# Mutations in a minibinder against translation initiation factor IF-1

The target is translation initiation factor IF-1 from Mycobacterium bovis.

Target sequence: AKKDGAIEVEGRVVEPLPNAMFRIELENGHKVLAHISGKMRQHYIRILPEDRVVVELSPYDLSRGRIVYRYK

Starting binder sequence: SEFEELINELGVLEVIFKVLARKMKKKKNKKKAKRAFRITKKKLKRAEAIGNASEEQVKEAEKHVKRLQNIVIEILQ

A model of the two together, with the target as the first chain:
């Protein structure tokens, strides 16, 4: 389920991190941590460095975002 | 460091606010803009409170906050 107030932004996958997290670089060079969505996991979507993704972020909690889409 | 994390958070907020501004050309989301403005003020106060922040670091944080405030002003007009 989508969190209230969440905003989708585009980014580039920099590297995988422990616990199924990823470091994502946004358009201005700043970085966020994100995990893949359950829906993407159900569809066996793999996230690799340099992939372009959409990350769901909340301005009230920047500690962790959610990857909800991967571009081909 | 704590300051580097704050600068990164401000930069992330800038991207979020630009997306919000694009969506908020529709008039029903002005409440979100006001809340976003409060968030930027809190982060500036955090930057000013960091005891080991240099004058240059504080100026960098202020630049980010000003850009965020300008984006919010555009949303409210």
């Amino acid at each position: 389920a989508k969190k209230d107030g969440a905003i989708e932004v585009e980014g580039r996958v920099v590297e995988p991190l422990p616990n199924a997290m990823f470091r994502i670089e946004l358009e201005n060079g700043h970085k966020v941590l994100a995990h893949i969505s359950g829906k993407m996991r159900q569809h066996y979507i793999r996230i690799l460095p340099e992939d372009r993704v959409v990350v769901e972020l909340s301005p009230y909690d920047l500690s962790r975002g959610r990857i909800v889409y991967r571009y081909k | 460091s704590e300051f580097e994390e704050l600068i990164n958070e401000l930069g992330v907020l800038e991207v979020i606010f630009k997306v919000l501004a694009r969506k908020m050309k529709k008039k029903k989301n002005k409440k979100k803009a006001k809340r976003a403005f409060r968030i930027t003020k809190k982060k500036l106060k955090r930057a000013e409170a960091i005891g080991n922040a240099s004058e240059e670091q504080v100026k960098e944080a202020e630049k980010h906050v000003k850009r965020l405030q300008n984006i919010v002003i555009e949303i409210l007009q």

All structures and effects described here are computed predictions, and none has been confirmed by experiment.

## Helix 1 and the target's strands

In round 1, mutating binder Ile7 to His, Ile16 to Trp and Val19 to Leu is predicted to weaken binding. Originally, Ile7 grazes target His30, Ile16 lies against target Ile7, Leu57 and Pro59, and Val19 also meets target Ile7. The variant cannot be placed reliably. Crowding of this nonpolar patch is plausible, but no single mutation can be blamed. The starting design remains the incumbent, the best so far.

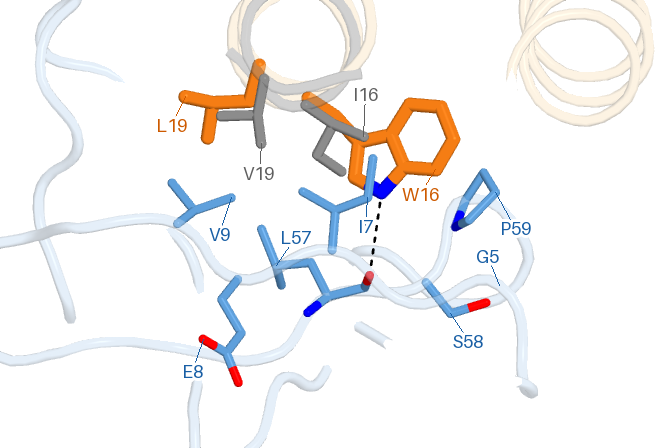
Binder Ile16 to Trp and Val19 to Leu near target Ile7, Leu57 and Pro59, with old side chains gray, new ones orange and target residues blue. Only one of the repeated predictions is pictured each time, with dashes for its possible hydrogen bonds; the description keeps to bonds found in a majority of the models.

Round 2 mutates Ile16 to Tyr, and predicted binding is preserved. The ring keeps target Ile7 and Pro59, exchanges Leu57 for Gly5, and hydrogen bonds to the Gly5 backbone. Binder Arg22 gains a salt bridge with target Glu27, while binder Val12 loses target Val32. An aromatic ring evidently fits here, but brings no net gain and is not kept.

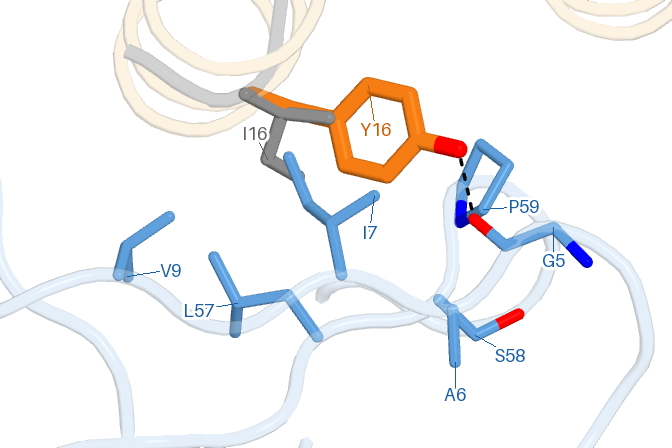
Binder Ile16 to Tyr, with target Gly5, Ile7, Leu57 and Pro59.

Applied in round 3, Val12 to Thr is predicted to be neutral. Threonine has nearly the same branched shape as valine and rests on the same target residues, Leu26 and Val32, which suggests that the site accepts a hydroxyl if the shape is conserved. The incumbent stands.

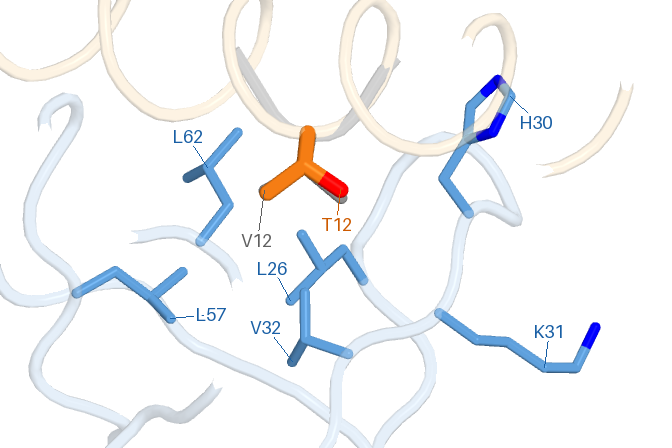
Binder Val12 to Thr, with target Leu26 and Val32.

## Helix 2 and the target's Tyr60 loop

In round 4, Lys45 to Arg strengthens predicted binding and gives a new incumbent. Both side chains are positively charged and neither makes lasting contact with the target, so the contacts do not explain the gain.

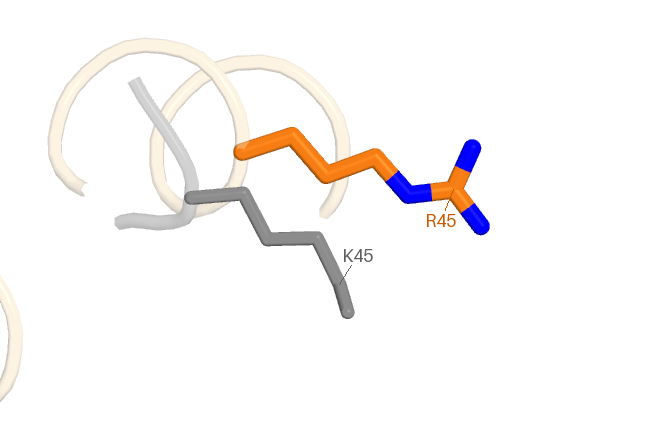
Binder Lys45 to Arg, with no target residue close enough to be drawn.

Round 5 mutates Arg35 to Tyr; predicted binding is diminished, and the mutation is dropped. Arginine both lies against target Tyr60 and hydrogen bonds to it. Tyrosine keeps the packing without the bond, and binder Ile39 loses its own contact with Tyr60, although binder Lys32 now reaches target Gly5.

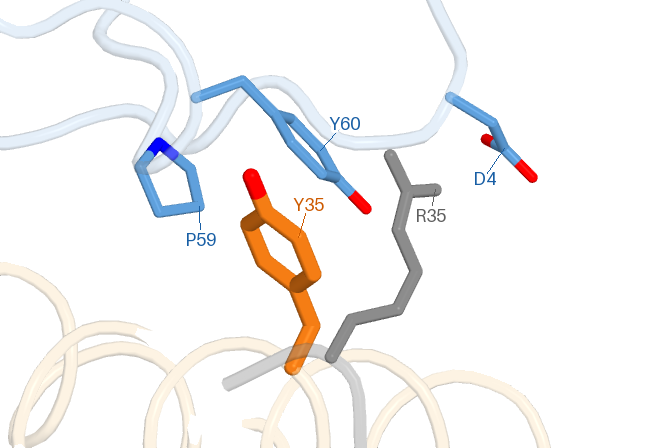
Binder Arg35 to Tyr, with target Pro59 and Tyr60.

At the same position, round 6 tries Arg35 to Met, which is predicted to be neutral and is not retained. Methionine also gives up the hydrogen bond, but spreads over target Gly5, Pro59 and Tyr60. The bond therefore appears replaceable, and a long, flexible side chain may suit this loop better than a rigid ring.

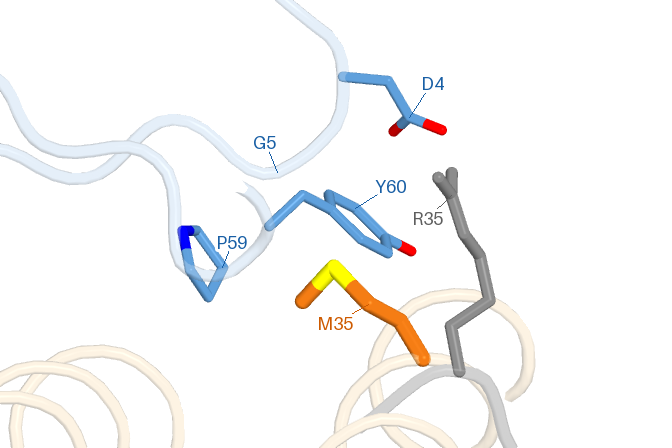
Binder Arg35 to Met, with target Gly5, Pro59 and Tyr60.

## Around target Pro59 and Leu62

In round 7, Leu13 to His is predicted to weaken binding sharply. Leucine covers target Pro59 and Leu62. Histidine keeps Leu62 but replaces the packing against Pro59 with a hydrogen bond to its backbone. Binder Glu9 and Ile39 lose target Leu62 and Pro59, respectively, while binder Val12 and Lys32 gain contacts. The new bond probably cannot offset placing a polar ring on a nonpolar surface, and Leu13 stays.

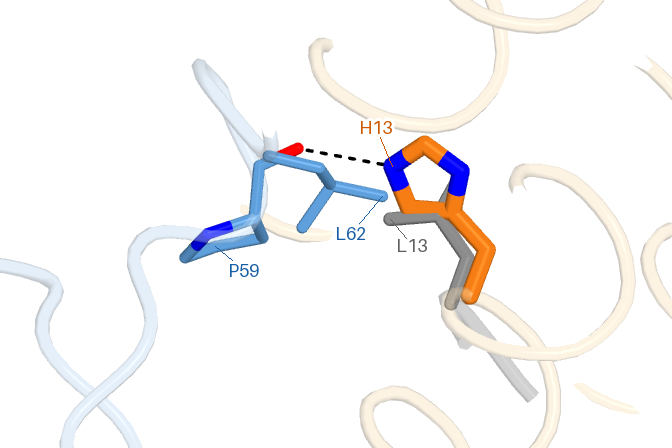
Binder Leu13 to His, with target Pro59 and Leu62.

Round 8 combines Leu13 to His with Val19 to Ser and Ile39 to Val; predicted binding is greatly diminished, and the variant is discarded. No dependable binding mode emerges. The added mutations remove nonpolar bulk facing target Ile7, Pro59 and Tyr60, but the histidine is already very costly alone, so their share is unknown.

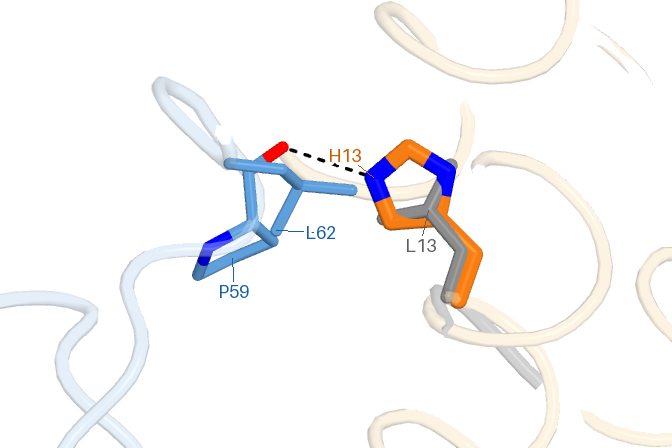
Binder Leu13 to His, with target Pro59 and Leu62.

Applied in round 9, Met24 to Ile is predicted to be beneficial, and the variant becomes the incumbent. Neither side chain at this loop position engages the target, yet the interface rearranges. Binder Gln69 in helix 3 now hydrogen bonds to the backbone of target Pro59 and meets Leu62, and binder Ile16 reaches target Ser58. In exchange, binder Glu9, Val12 and Leu13 release target Leu62, Val32 and Pro59, respectively. The effect is presumably indirect, perhaps through how the helices sit together.

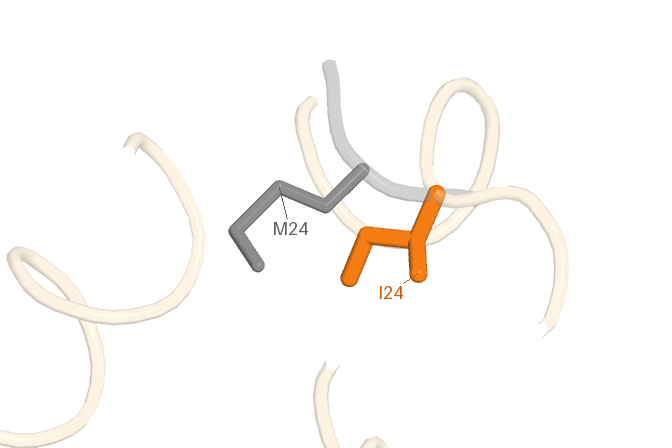
Binder Met24 to Ile, with the old binder laid onto the new pose and no target residue close enough to be drawn.

## The flanks of the interface

In round 10, Asn8 to Tyr, Lys18 to His and Val19 to Ile together weaken predicted binding severely and are rejected. In the incumbent, Asn8 hydrogen bonds to target His30 and the Lys31 backbone, Lys18 brushes target Glu27, and Val19 meets target Ile7. The variant has no credible placement. A bulky ring at position 8 or the loss of positive charge near Glu27 could contribute, but the effects cannot be separated.

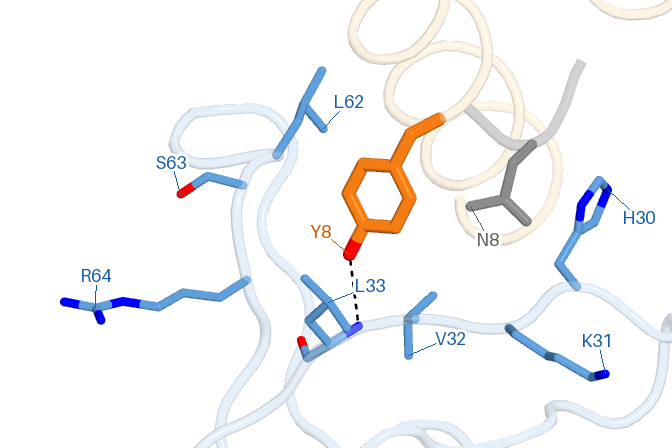
Binder Asn8 to Tyr, with target His30, Lys31 and Leu62.

Round 11 mutates Leu20 to Ile, Lys23 to Leu and Ile73 to Leu; predicted binding falls steeply, and the incumbent stands. Position 20 still meets target Ile7, and position 23, previously free, now grazes it. Position 73, however, leaves target Pro59 and Tyr60, and binder Leu76 loses target Gly5, although binder Glu9 regains target Leu62. A looser helix 3 is a likely cause, though no mutation is isolated.

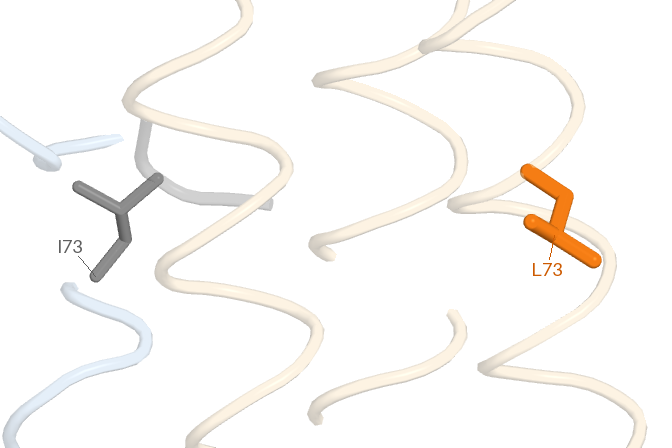
Binder Ile73 to Leu, with the old binder laid onto the new pose and no target residue close enough to be drawn.

Applied together in round 12, Ala36 to Gly, Glu48 to Gln and Gly51 to Val are predicted to be highly beneficial, and all enter the incumbent. None of the old residues holds a contact with the target, and of the new ones only Gln48, now uncharged, lightly touches target His30. Along helix 1, Glu9 regains target Leu62, Val12 regains target Val32, and Glu14 forms a hydrogen bond to target Asn28, while Ile16 gives up target Ser58 and Pro59. Helix 1 may be better seated, but the credit belongs to the set as a whole.

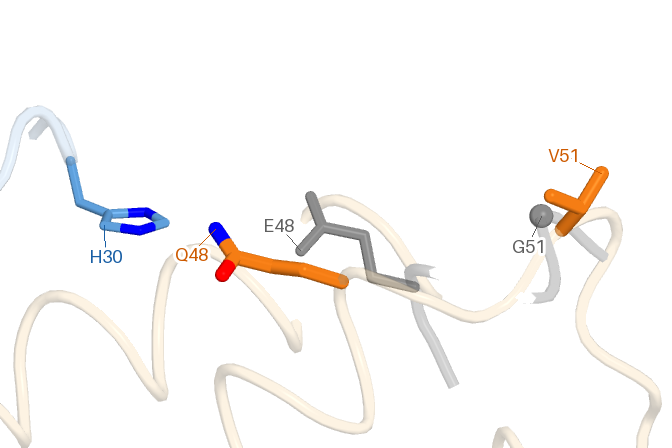
Binder Glu48 to Gln and Gly51 to Val, with target His30 and the old binder laid onto the new pose.

## Helix 3 and its neighbors

In round 13, Leu76 to Thr is predicted to weaken binding drastically and is dropped. Leucine spans target Gly5, Ile7 and Pro59, whereas the threonine variant yields no trustworthy complex. The shorter, more polar side chain probably cannot bridge this nonpolar patch.

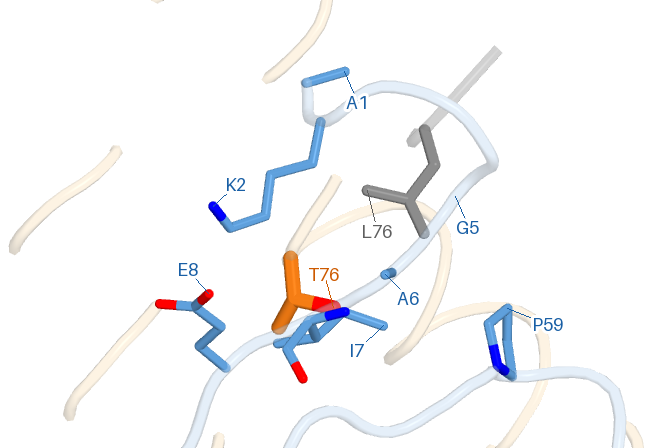
Binder Leu76 to Thr near target Gly5, Ile7 and Pro59, with the variant laid onto the earlier design's pose.

Round 14 mutates Asn8 to Arg; predicted binding is preserved, and Asn8 stays. Arginine loses the hydrogen bond to target His30, keeps the one to the Lys31 backbone, lies along Lys31 and also bonds to the Leu62 backbone. Binder Gln48 takes over the bond to His30. This site seems to accept hydrogen bond donors of quite different lengths.

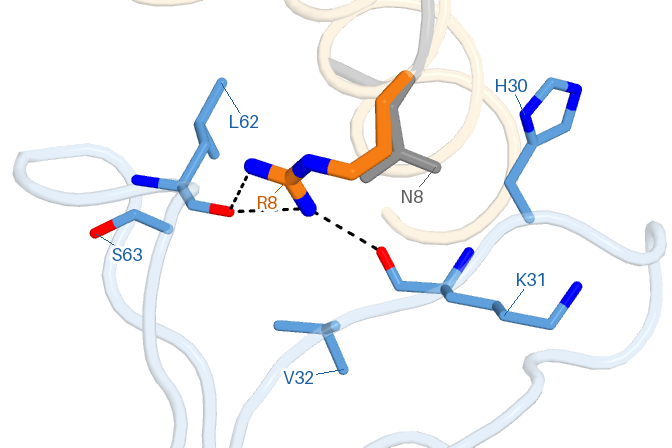
Binder Asn8 to Arg, with target His30, Lys31 and Leu62.

Applied in round 15, Ile73 to Val is predicted to be neutral and is not carried forward. Valine still reaches target Pro59 and Tyr60. Like isoleucine, and unlike the leucine of round 11, it branches next to the backbone, so shape may matter more than length here.

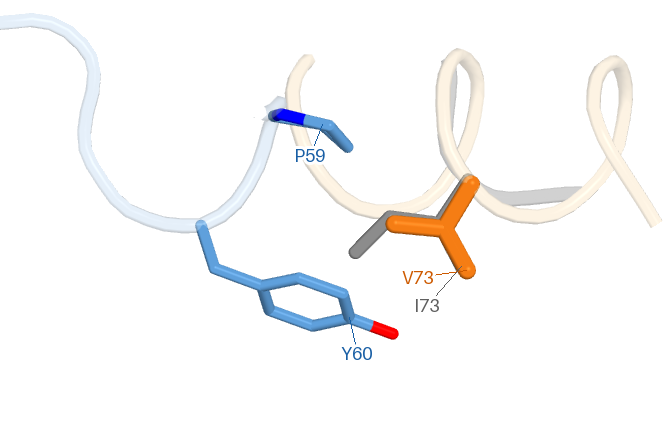
Binder Ile73 to Val, with target Pro59 and Tyr60.

In round 16, binder Lys31 to Arg leaves predicted binding essentially unchanged. The charge is conserved and neither side chain settles against the target. The incumbent keeps its lysine.

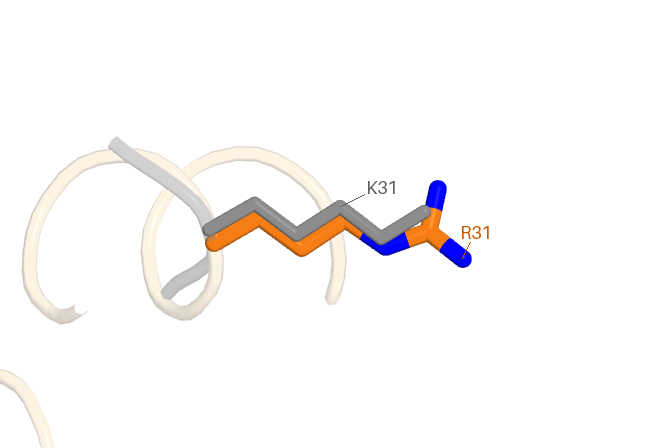
Binder Lys31 to Arg, with no target residue close enough to be drawn.

Round 17 mutates Leu13 to Val, Gln48 to Met and Val72 to Glu; predicted binding is greatly diminished, and the set is rejected. The original residues meet target Leu62, His30 and Pro59, respectively, and the variant's position is unresolved. A shorter side chain at Leu62 and a charge against Pro59 are both plausible liabilities, but neither is tested alone.

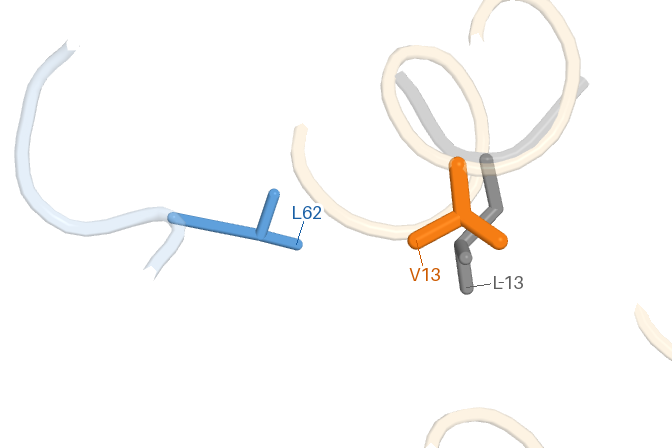
Binder Leu13 to Val, with target Leu62.

Applied in round 18, Gln69 to Val is predicted to be strongly detrimental, so Gln69 remains. Valine still touches target Pro59, but cannot hydrogen bond to its backbone and no longer reaches Leu62. The binder shifts: its Leu13 gains Pro59, its Val72 and Ile73 lose it, and its Leu44 leaves target His30. Glutamine thus appears to hold helix 3 in position on the loop.

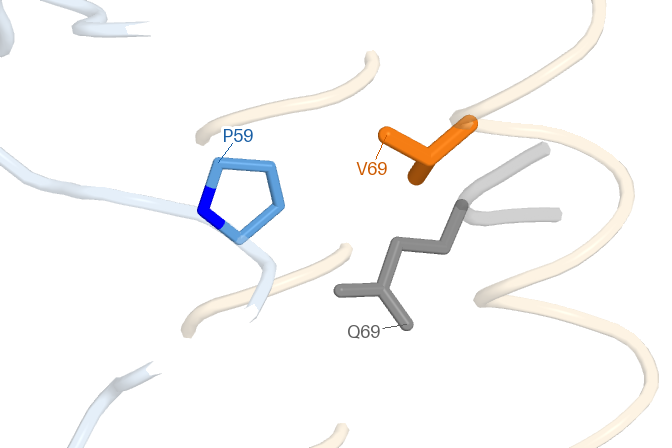
Binder Gln69 to Val, with target Pro59 and the old binder laid onto the new pose.

In round 19, Glu9 to Trp, Val12 to Tyr and Glu14 to Gln are predicted to weaken binding heavily and are not kept. In the incumbent, Glu9 lies against target Leu62, Val12 nestles among target Leu26, Val32 and Leu62, and Glu14 hydrogen bonds to target Asn28. The variant cannot be positioned with any certainty. Large rings may overfill a site suited to valine or threonine, although the individual effects are unknown.

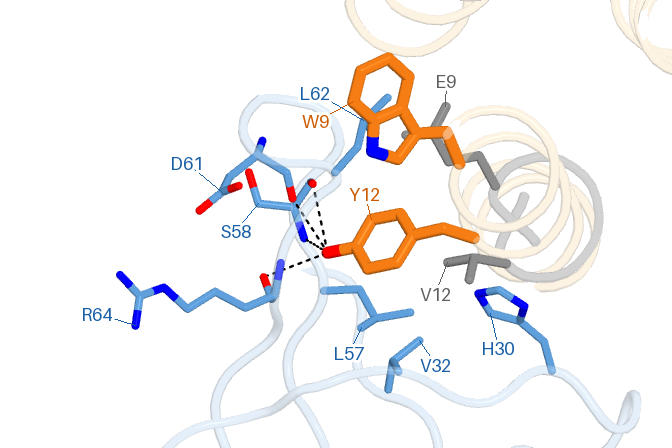
Binder Val12 to Tyr and Glu9 to Trp, with target His30, Val32, Leu57 and Leu62.

## What the target favors

The best design is the incumbent from round 12, which carries Met24 to Ile, Ala36 to Gly, Lys45 to Arg, Glu48 to Gln and Gly51 to Val. It is predicted to bind far better than the start, through a confidently modelled interface.

Final binder sequence: SEFEELINELGVLEVIFKVLARKIKKKKNKKKAKRGFRITKKKLRRAQAIVNASEEQVKEAEKHVKRLQNIVIEILQ

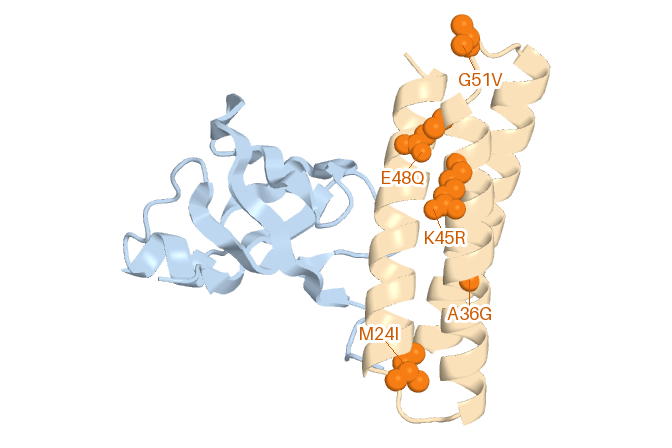
The whole final complex, with the target pale blue, the binder pale orange and side chains that differ from the start as orange spheres.

The predictions favor a nonpolar face on helix 1. Binder Val12, Val15 and Ile16 cover target Ile7, Val9, Leu26, Val32 and Leu57, while binder Leu13 meets target Leu62. Position 12 suits a small branched side chain, position 13 favors leucine, and position 16 also tolerates tyrosine. Around this face, binder Asn8 hydrogen bonds to target His30 and Lys31, a role arginine can partly fill. Binder Glu14 and the Gly11 backbone bond to target Asn28, and binder Lys18 pairs with target Glu27.

On helix 3, the predictions favor glutamine at position 69 for the backbone of target Pro59, with Val72, isoleucine or valine at 73, and Leu76 covering the surface formed by target Gly5, Ile7, Pro59 and Tyr60. The retained mutations all lie at positions with little or no target contact, so such positions are worth varying while the core is preserved.

The predictions disfavor histidine at binder position 13, valine at 69, threonine at 76 and, in the early design, tyrosine at 35. With less certainty, they also argue against adding bulky rings to helix 1 alongside other mutations, since each such combination loses a reliable fit to the target.